Student: The target is an HTH hxlR-type domain-containing protein from Secundilactobacillus, possibly just one domain of it: MIVTKRDISVGTRVGLELINNKWYALILTNLTDDFSDFMILRKKIRGISTLNLLLAISKLMTLGLITDDDEYAYRLLPAGVAMQNVLNTLHHWGNQQLKGLNQATMR

The starting binder is: DSEDDREFLEEIIRELKELIPINKKEIKSLRRSRSGDSPDSEEVIRELERLQRRLEDLLDRFERRAERERRERRRQ

Predicted starting complex, target first:
């Protein structure tokens, strides 16, 4: 793969595709490095069906971001922790932009 | 252990029981319509078969969990 200055890198594109999927982002932000049960995770993610949770978990495990304990509990792997930190940074950045907009509107 | 947890577990079990035959039917339909190995068709079928195994495994797991919780309540 040749990366040019006119396009974002392949690595950046992969990251953007992951964080743009709301189910992947919600799963990654709701897990830790401790195992969390499938049922608990389904409860935390409002609106997710059992099917969508299974599919998203399967993809995240295939990508090496999370792992299971063979009893349908899941935790972050180091790559998953790194992506969660990216998501947290986006969250904080976005909230700071919204505070600026709200303050400007109320002046 | 709570009534809300039992109801939620039963909802998950119901969802799995509904999905399993639907997914089996879709796999069967795709295999009948396929007329050779194309990478896209083969990959879709493999993904659905993987999903089927996971649906069945999860159903078995949660049914065993529900049975264990019933037995524990009777012991107490």
């Amino acid at each position: 793969m040749i990366v040019t200055k006119r396009d974002i890198s392949v690595g950046t594109r992969v990251g953007l595709e992951l964080i743009n999927n709301k189910w992947y982002a919600l799963i990654l932000t709701n897990l830790t490095d401790d195992f969390s049960d499938f049922m608990i995770l389904r409860k935390k993610i409002r609106g997710i069906s059992t099917l969508n949770l299974l599919l998203a978990i399967s993809k995240l495990m295939t990508l090496g971001l999370i792992t299971d304990d063979d009893e349908y509990a899941y935790r972050l792997l180091p790559a998953g922790v790194a992506m969660q930190n990216v998501l947290n940074t986006l969250h904080h950045w976005g909230n700071q932009q919204l505070k600026g907009l709200n303050q400007a509107t109320m002046r | 252990d709570s009534e809300d947890d039992r109801e939620f577990l039963e909802e998950i079990i119901r969802e799995l029981k509904e999905l399993i035959p639907i997914n089996k039917k879709e796999i069967k339909s795709l295999r009948r319509s396929r007329s050779g190995d194309s990478p896209d068709s083969e990959e879709v079928i493999r993904e659905l078969e993987r999903l089927q195994r996971r649906l069945e495994d999860l159903l078995d797991r949660f049914e065993r969990r529900a049975e264990r919780e019933r037995r524990e309540r009777r012991r107490q």

Where do they meet?

Tutor: The binder's two helices lie against target helix residues F38, M39, R42, K43, T50, L51, L54 and L55, and loop residues D37, S49, E71 and Y72. Structures and binding changes alike are computed by a predictive model, not measured. Each candidate is compared with the template, the best design so far.

Student: Binder E15, in helix 1, forms a salt bridge with target R42, and hydrogen-bonds to and rests against target T50. What does E15S do?

Tutor: Computed binding goes down, and the model cannot place the binder confidently. Serine is uncharged and probably too short to link those partners.

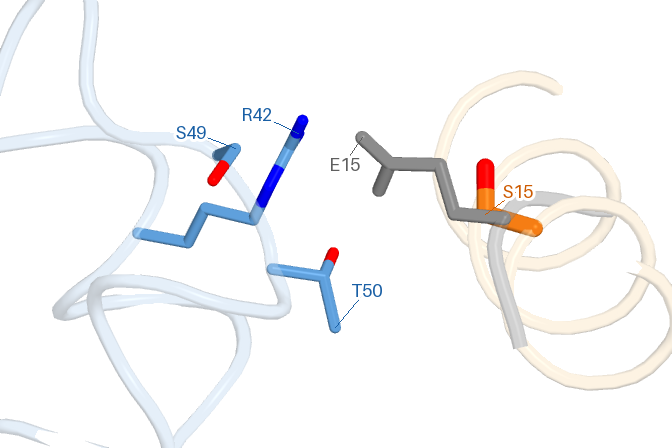
Binder change E15S laid onto the template's pose near target R42, S49 and T50, with the old side chain gray, the new one orange and target residues blue. Dashes in these pictures mark polar contacts in a single prediction; a bond that most other predictions lack is treated as absent in the text.

Student: What about E11N with L58F? Binder E11 also pairs with target R42, while binder L58, in helix 2, nestles against target F38, L54 and Y72.

Tutor: The calculation disfavors the pair and gives no reliable pose. Either the lost charge or crowding by the ring could be responsible.

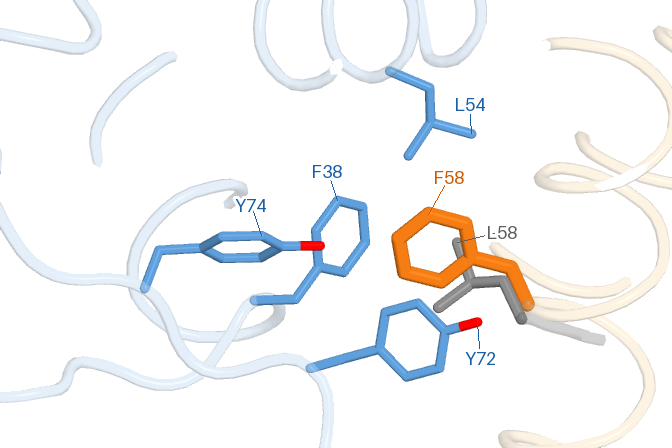
Binder change L58F with target F38, L54, Y72 and Y74.

Student: Take D5Q, L51Y, R61Y and R65M together. Binder D5, R61 and R65 form salt bridges with target K43, E71 and D37, respectively. D5 also touches target M39, and R61 target Y72. Binder L51 lies against target L51 and L55.

Tutor: Computed binding falls, and the placement is uncertain. Removing those charge pairs while enlarging a leucine may be too much, but no single change can be blamed.

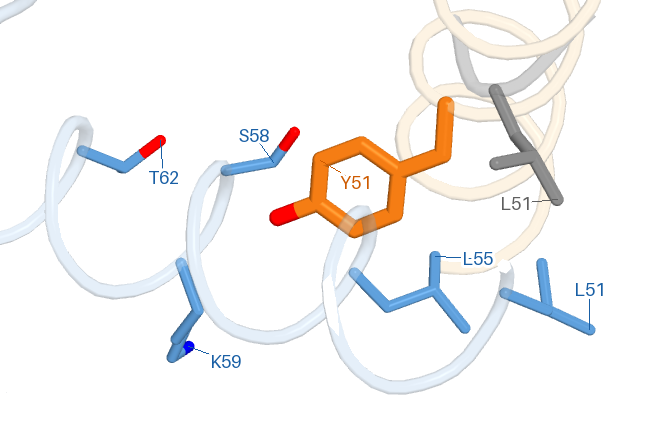
Binder change L51Y with target L51, L55, S58, K59 and T62.

Student: And L9P with L55F? Binder L9 touches target M39, and binder L55 touches target L54.

Tutor: This candidate is disfavored by the calculation, again without a dependable pose. Proline may disrupt helix 1, though the bulkier phenylalanine could also contribute.

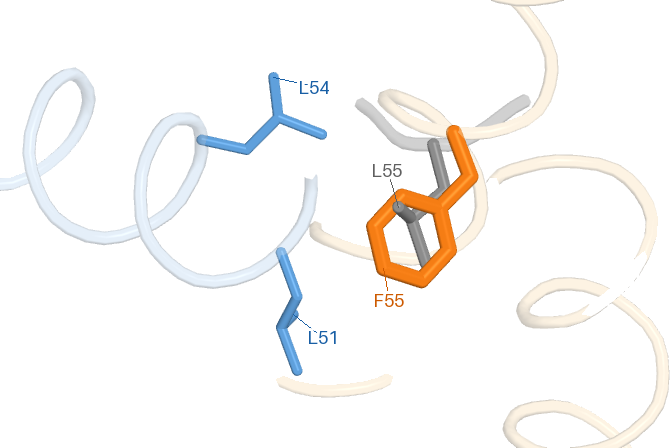
Binder change L55F with target L51 and L54.

Student: How do L19I and R54V fare? Binder L19 meets target L51, and binder R54 leans on and hydrogen-bonds to target S58.

Tutor: Computed binding goes up, so this becomes the template. I19 still meets target L51, V54 grazes target L54 and Y72, and binder D57 gains a hydrogen bond to Y72. Removing the long arginine may let helix 2 settle toward that tyrosine, but the changes' effects cannot be separated.

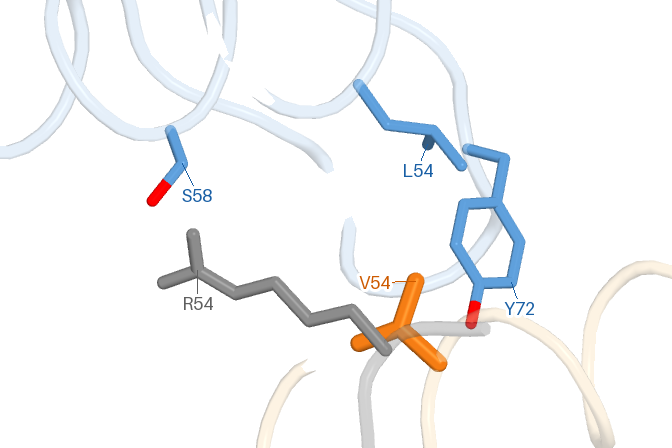
Binder change R54V with target L54, S58 and Y72.

Student: Binder D57 now rests against target Y72 as well as bonding to it. What happens with D57S?

Tutor: The calculation disfavors it. Serine keeps a hydrogen bond but loses the packing, so that bond alone apparently does not replace what aspartate offers in this template.

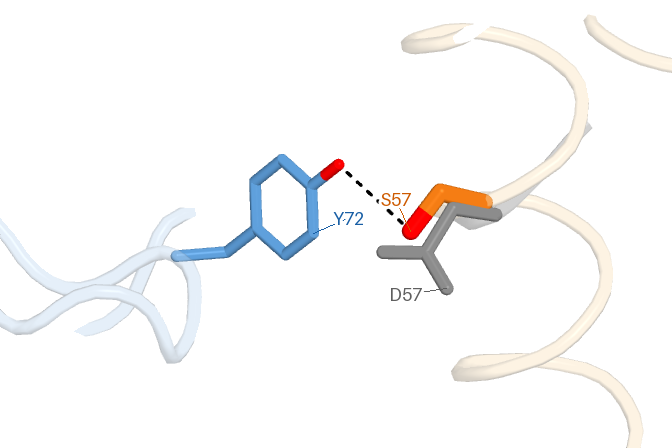
Binder change D57S with target Y72.

Student: Binder F8, in helix 1, currently lies against target K43. What about F8L?

Tutor: Computed binding rises sharply, and L8 is carried forward. It contacts target M39, R42 and K43, although binder I12 lets go of M39. A branched aliphatic side chain likely fits better than a flat ring between the methionine and the hydrocarbon stems of those basic residues.

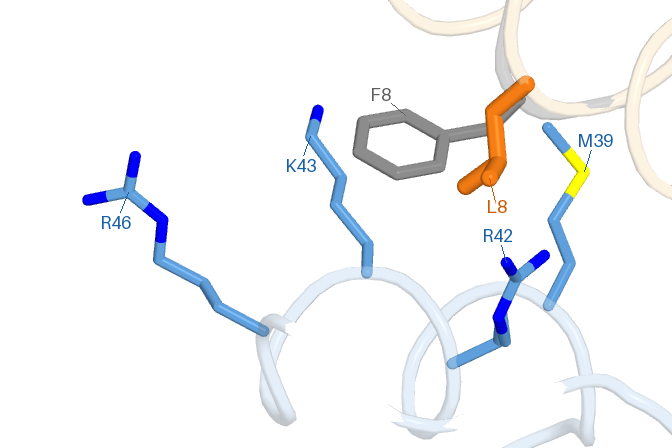
Binder change F8L with target M39, R42, K43 and R46.

Student: Consider E15A with L58N. Binder E15 holds target R42 and T50, including T50's backbone, and binder L58 sits against target F38, L54 and Y72.

Tutor: The calculation strongly disfavors this and finds no trustworthy pose. Alanine cannot make glutamate's polar bonds, and asparagine brings an amide to a greasy patch, so both helices may lose their grip.

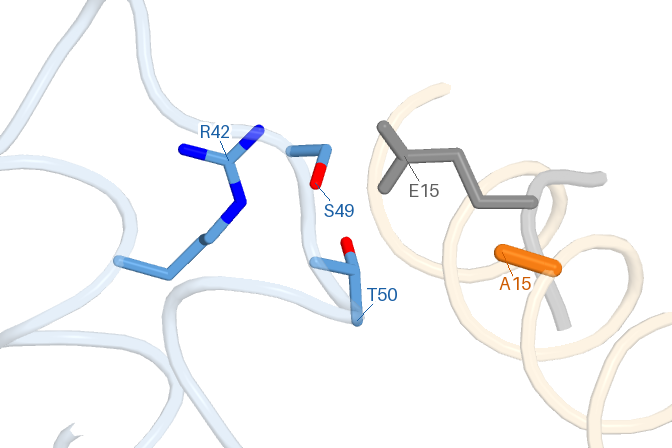
Binder change E15A with target R42, S49 and T50.

Student: What of R65E with R74A? Binder R65 only brushes target D37 and M39, and binder R74 has no lasting target contact.

Tutor: Computed binding drops. Neither new residue holds the target. Binder R61 shifts its salt bridge from target E71 to D37 and bonds to E71's backbone, but leaves target Y72. That rearrangement may be costly, though R74A's share is unclear.

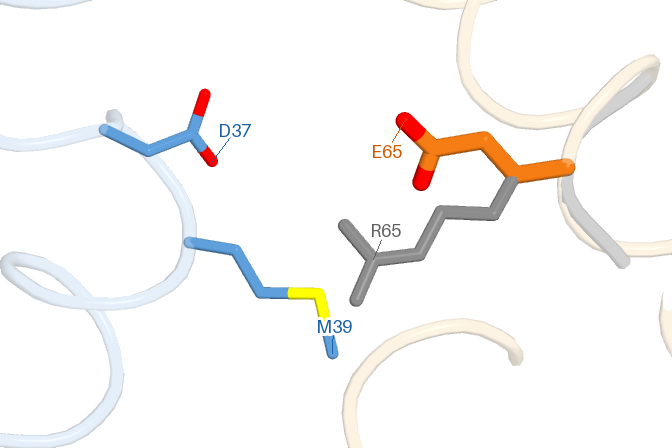
Binder change R65E with target D37 and M39.

Student: Binder F62, in helix 2, lies against target F38 and M39. How does F62M compare?

Tutor: Computed binding is essentially unchanged, and the template stays. M62 just skims target F38, while binder V54 closes onto target L54. The ring seems dispensable, perhaps because packing elsewhere compensates.

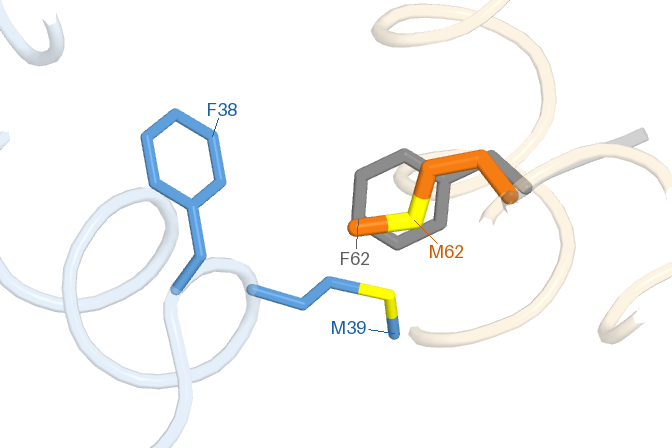
Binder change F62M with target F38 and M39.

Student: And R65E alone, replacing that light touch on target D37 and M39?

Tutor: It is disfavored by the calculation, so R74A is not needed for a loss. E65 makes no stable contact. Binder V54 gains target L54, but binder R61 again abandons target E71's charge and Y72 for D37. A negative charge probably suits this acidic neighborhood poorly.

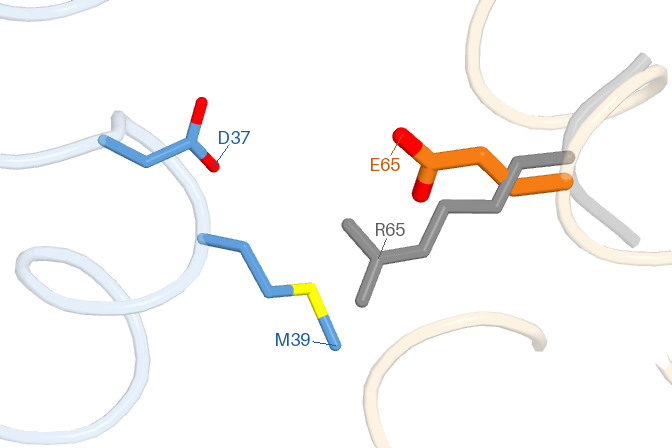
Binder change R65E with target D37 and M39.

Student: Suppose L9A, D57G, R61K and F62M come together. Binder L9 touches target M39, D57 bonds to target Y72, R61 engages target E71 and Y72, and F62 meets target F38 and M39.

Tutor: The calculation favors this candidate, making it the template. A9 still touches M39, while G57 and M62 merely graze Y72 and M39, respectively. K61 pairs with target D37, bonds to E71's backbone and rests on Y72. The backbones of binder V54 and L58 now hydrogen-bond to Y72, and V54 packs against target L54. Smaller side chains may let helix 2 approach more closely, offsetting the lost aspartate, but none earns individual credit.

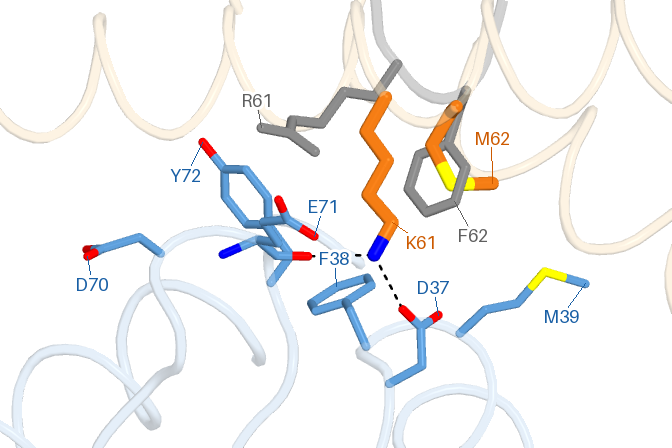
Binder changes R61K and F62M with target D37, F38, M39, D70, E71 and Y72.

Student: What about E15Q with L58Y? Binder E15 still links target R42 and T50, and binder L58 still meets target F38, L54 and Y72.

Tutor: Computed binding goes down steeply. Q15 hydrogen-bonds to R42 and T50 but lacks the salt bridge and the bond to T50's backbone. Y58 keeps F38 and Y72 but loses target L54, as does binder V54, and binder I12 leaves R42. Both the missing charge and the added bulk are plausible causes.

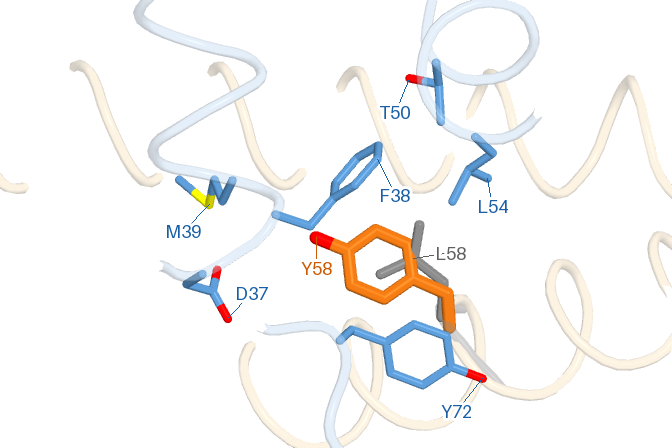
Binder change L58Y with target D37, F38, M39, T50, L54 and Y72.

Student: Binder I12 sits against target F38 and R42, while binder L55 hardly reaches target L54. What do I12A and L55W do?

Tutor: They are heavily disfavored by the calculation. A12 touches target M39 and T50 instead, W55 meets target L51 and L54, and binder R50 bonds to target S58. Yet binder D5 and A9 stop packing against M39, and binder L51 leaves target L51. Shrinking one side chain while enlarging another may tilt the binder.

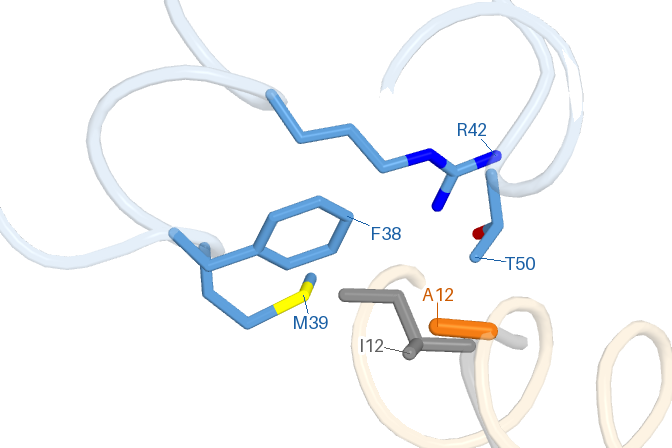
Binder change I12A with target F38, M39, R42 and T50.

Student: Binder L16, in helix 1, rests on target T50. What does L16K do?

Tutor: Computed binding plunges, with no convincing pose left. Lysine probably puts a charge in an enclosed spot, where shedding its surrounding water is costly.

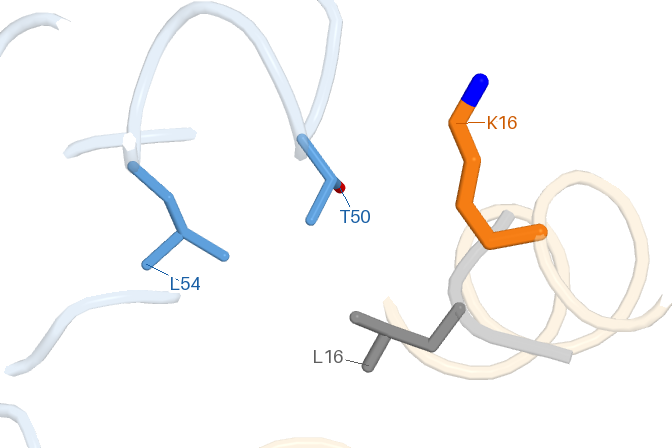
Binder change L16K laid onto the template's pose near target T50 and L54.

Student: And E18Q with V54D? Binder E18 has no persistent contact, while binder V54 touches target L54 and bonds through its backbone to target Y72.

Tutor: The calculation shows no real difference, so neither is kept. Q18 stays uninvolved, and D54 loses the packing but retains the backbone bond. That bond needs no particular side chain, which may explain the tolerance.

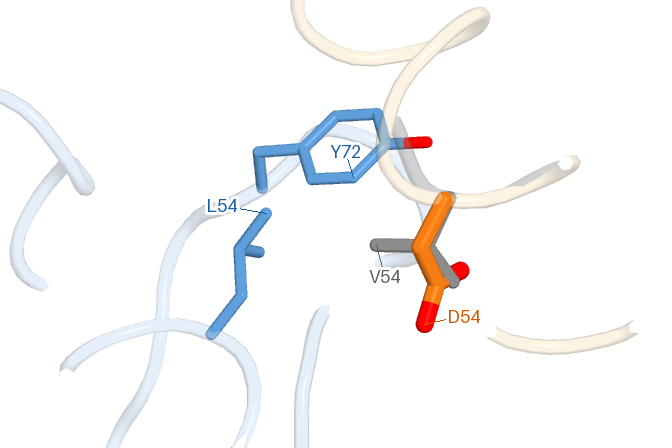
Binder change V54D with target L54 and Y72.

Student: Binder L8 contacts target M39, R42 and K43. What about L8Y?

Tutor: Computed binding declines. Y8 keeps M39 and K43 but misses R42, and binder I12 gains M39 as binder A9 loses it. Like phenylalanine, tyrosine seems less well shaped for this spot than leucine.

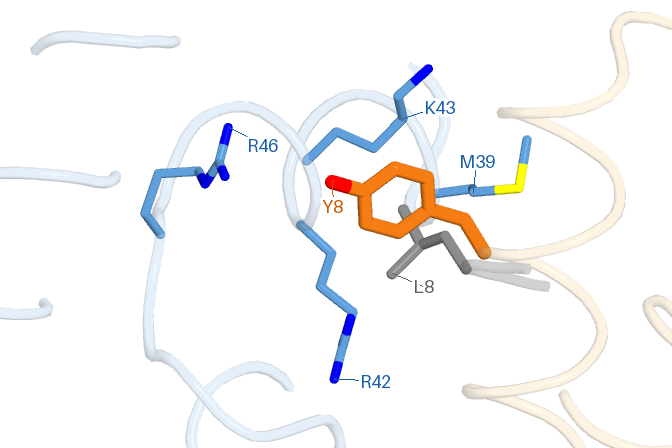
Binder change L8Y with target M39, R42, K43 and R46.

Student: Which design comes out best overall?

Tutor: The template carrying F8L, L9A, L19I, R54V, D57G, R61K and F62M. Its predicted binding is far better than the start's, and its interface is confidently modelled. Its sequence is: DSEDDRELAEEIIRELKEIIPINKKEIKSLRRSRSGDSPDSEEVIRELERLQRVLEGLLDKMERRAERERRERRRQ

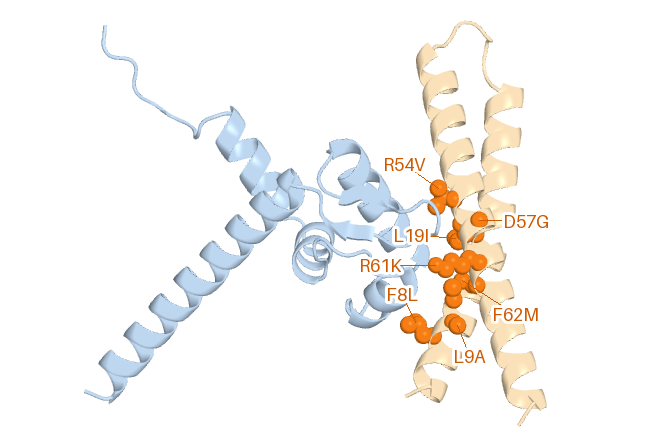
The whole final complex, with the target pale blue, the binder pale orange and side chains that differ from the start as orange spheres.

Student: So what does this target want from a binder?

Tutor: On binder helix 1, the predictions favor leucine at 8 against target M39, R42 and K43, glutamate at 15 linking target R42 and T50, and leucine at 16 against T50. The best design also keeps acidic D5 and E11 facing target K43 and R42, I12 against target F38, and I19 against target L51, though none is tested alone.

On helix 2, they favor leucine at 58 against target F38, L54 and Y72, a basic residue at 61 near target D37 and E71, and backbone close enough to bond with Y72. That evidence comes from combined changes. Binder positions 18, 54 and 62 appear more forgiving.

The predictions argue against aromatic rings at binder position 8, serine at 15, lysine at 16, glutamate at 65, and serine replacing aspartate at 57. Proline at 9 and large rings at 51, 55 or 58 appear only in disfavored combinations, so they are suspect but not individually shown to be harmful.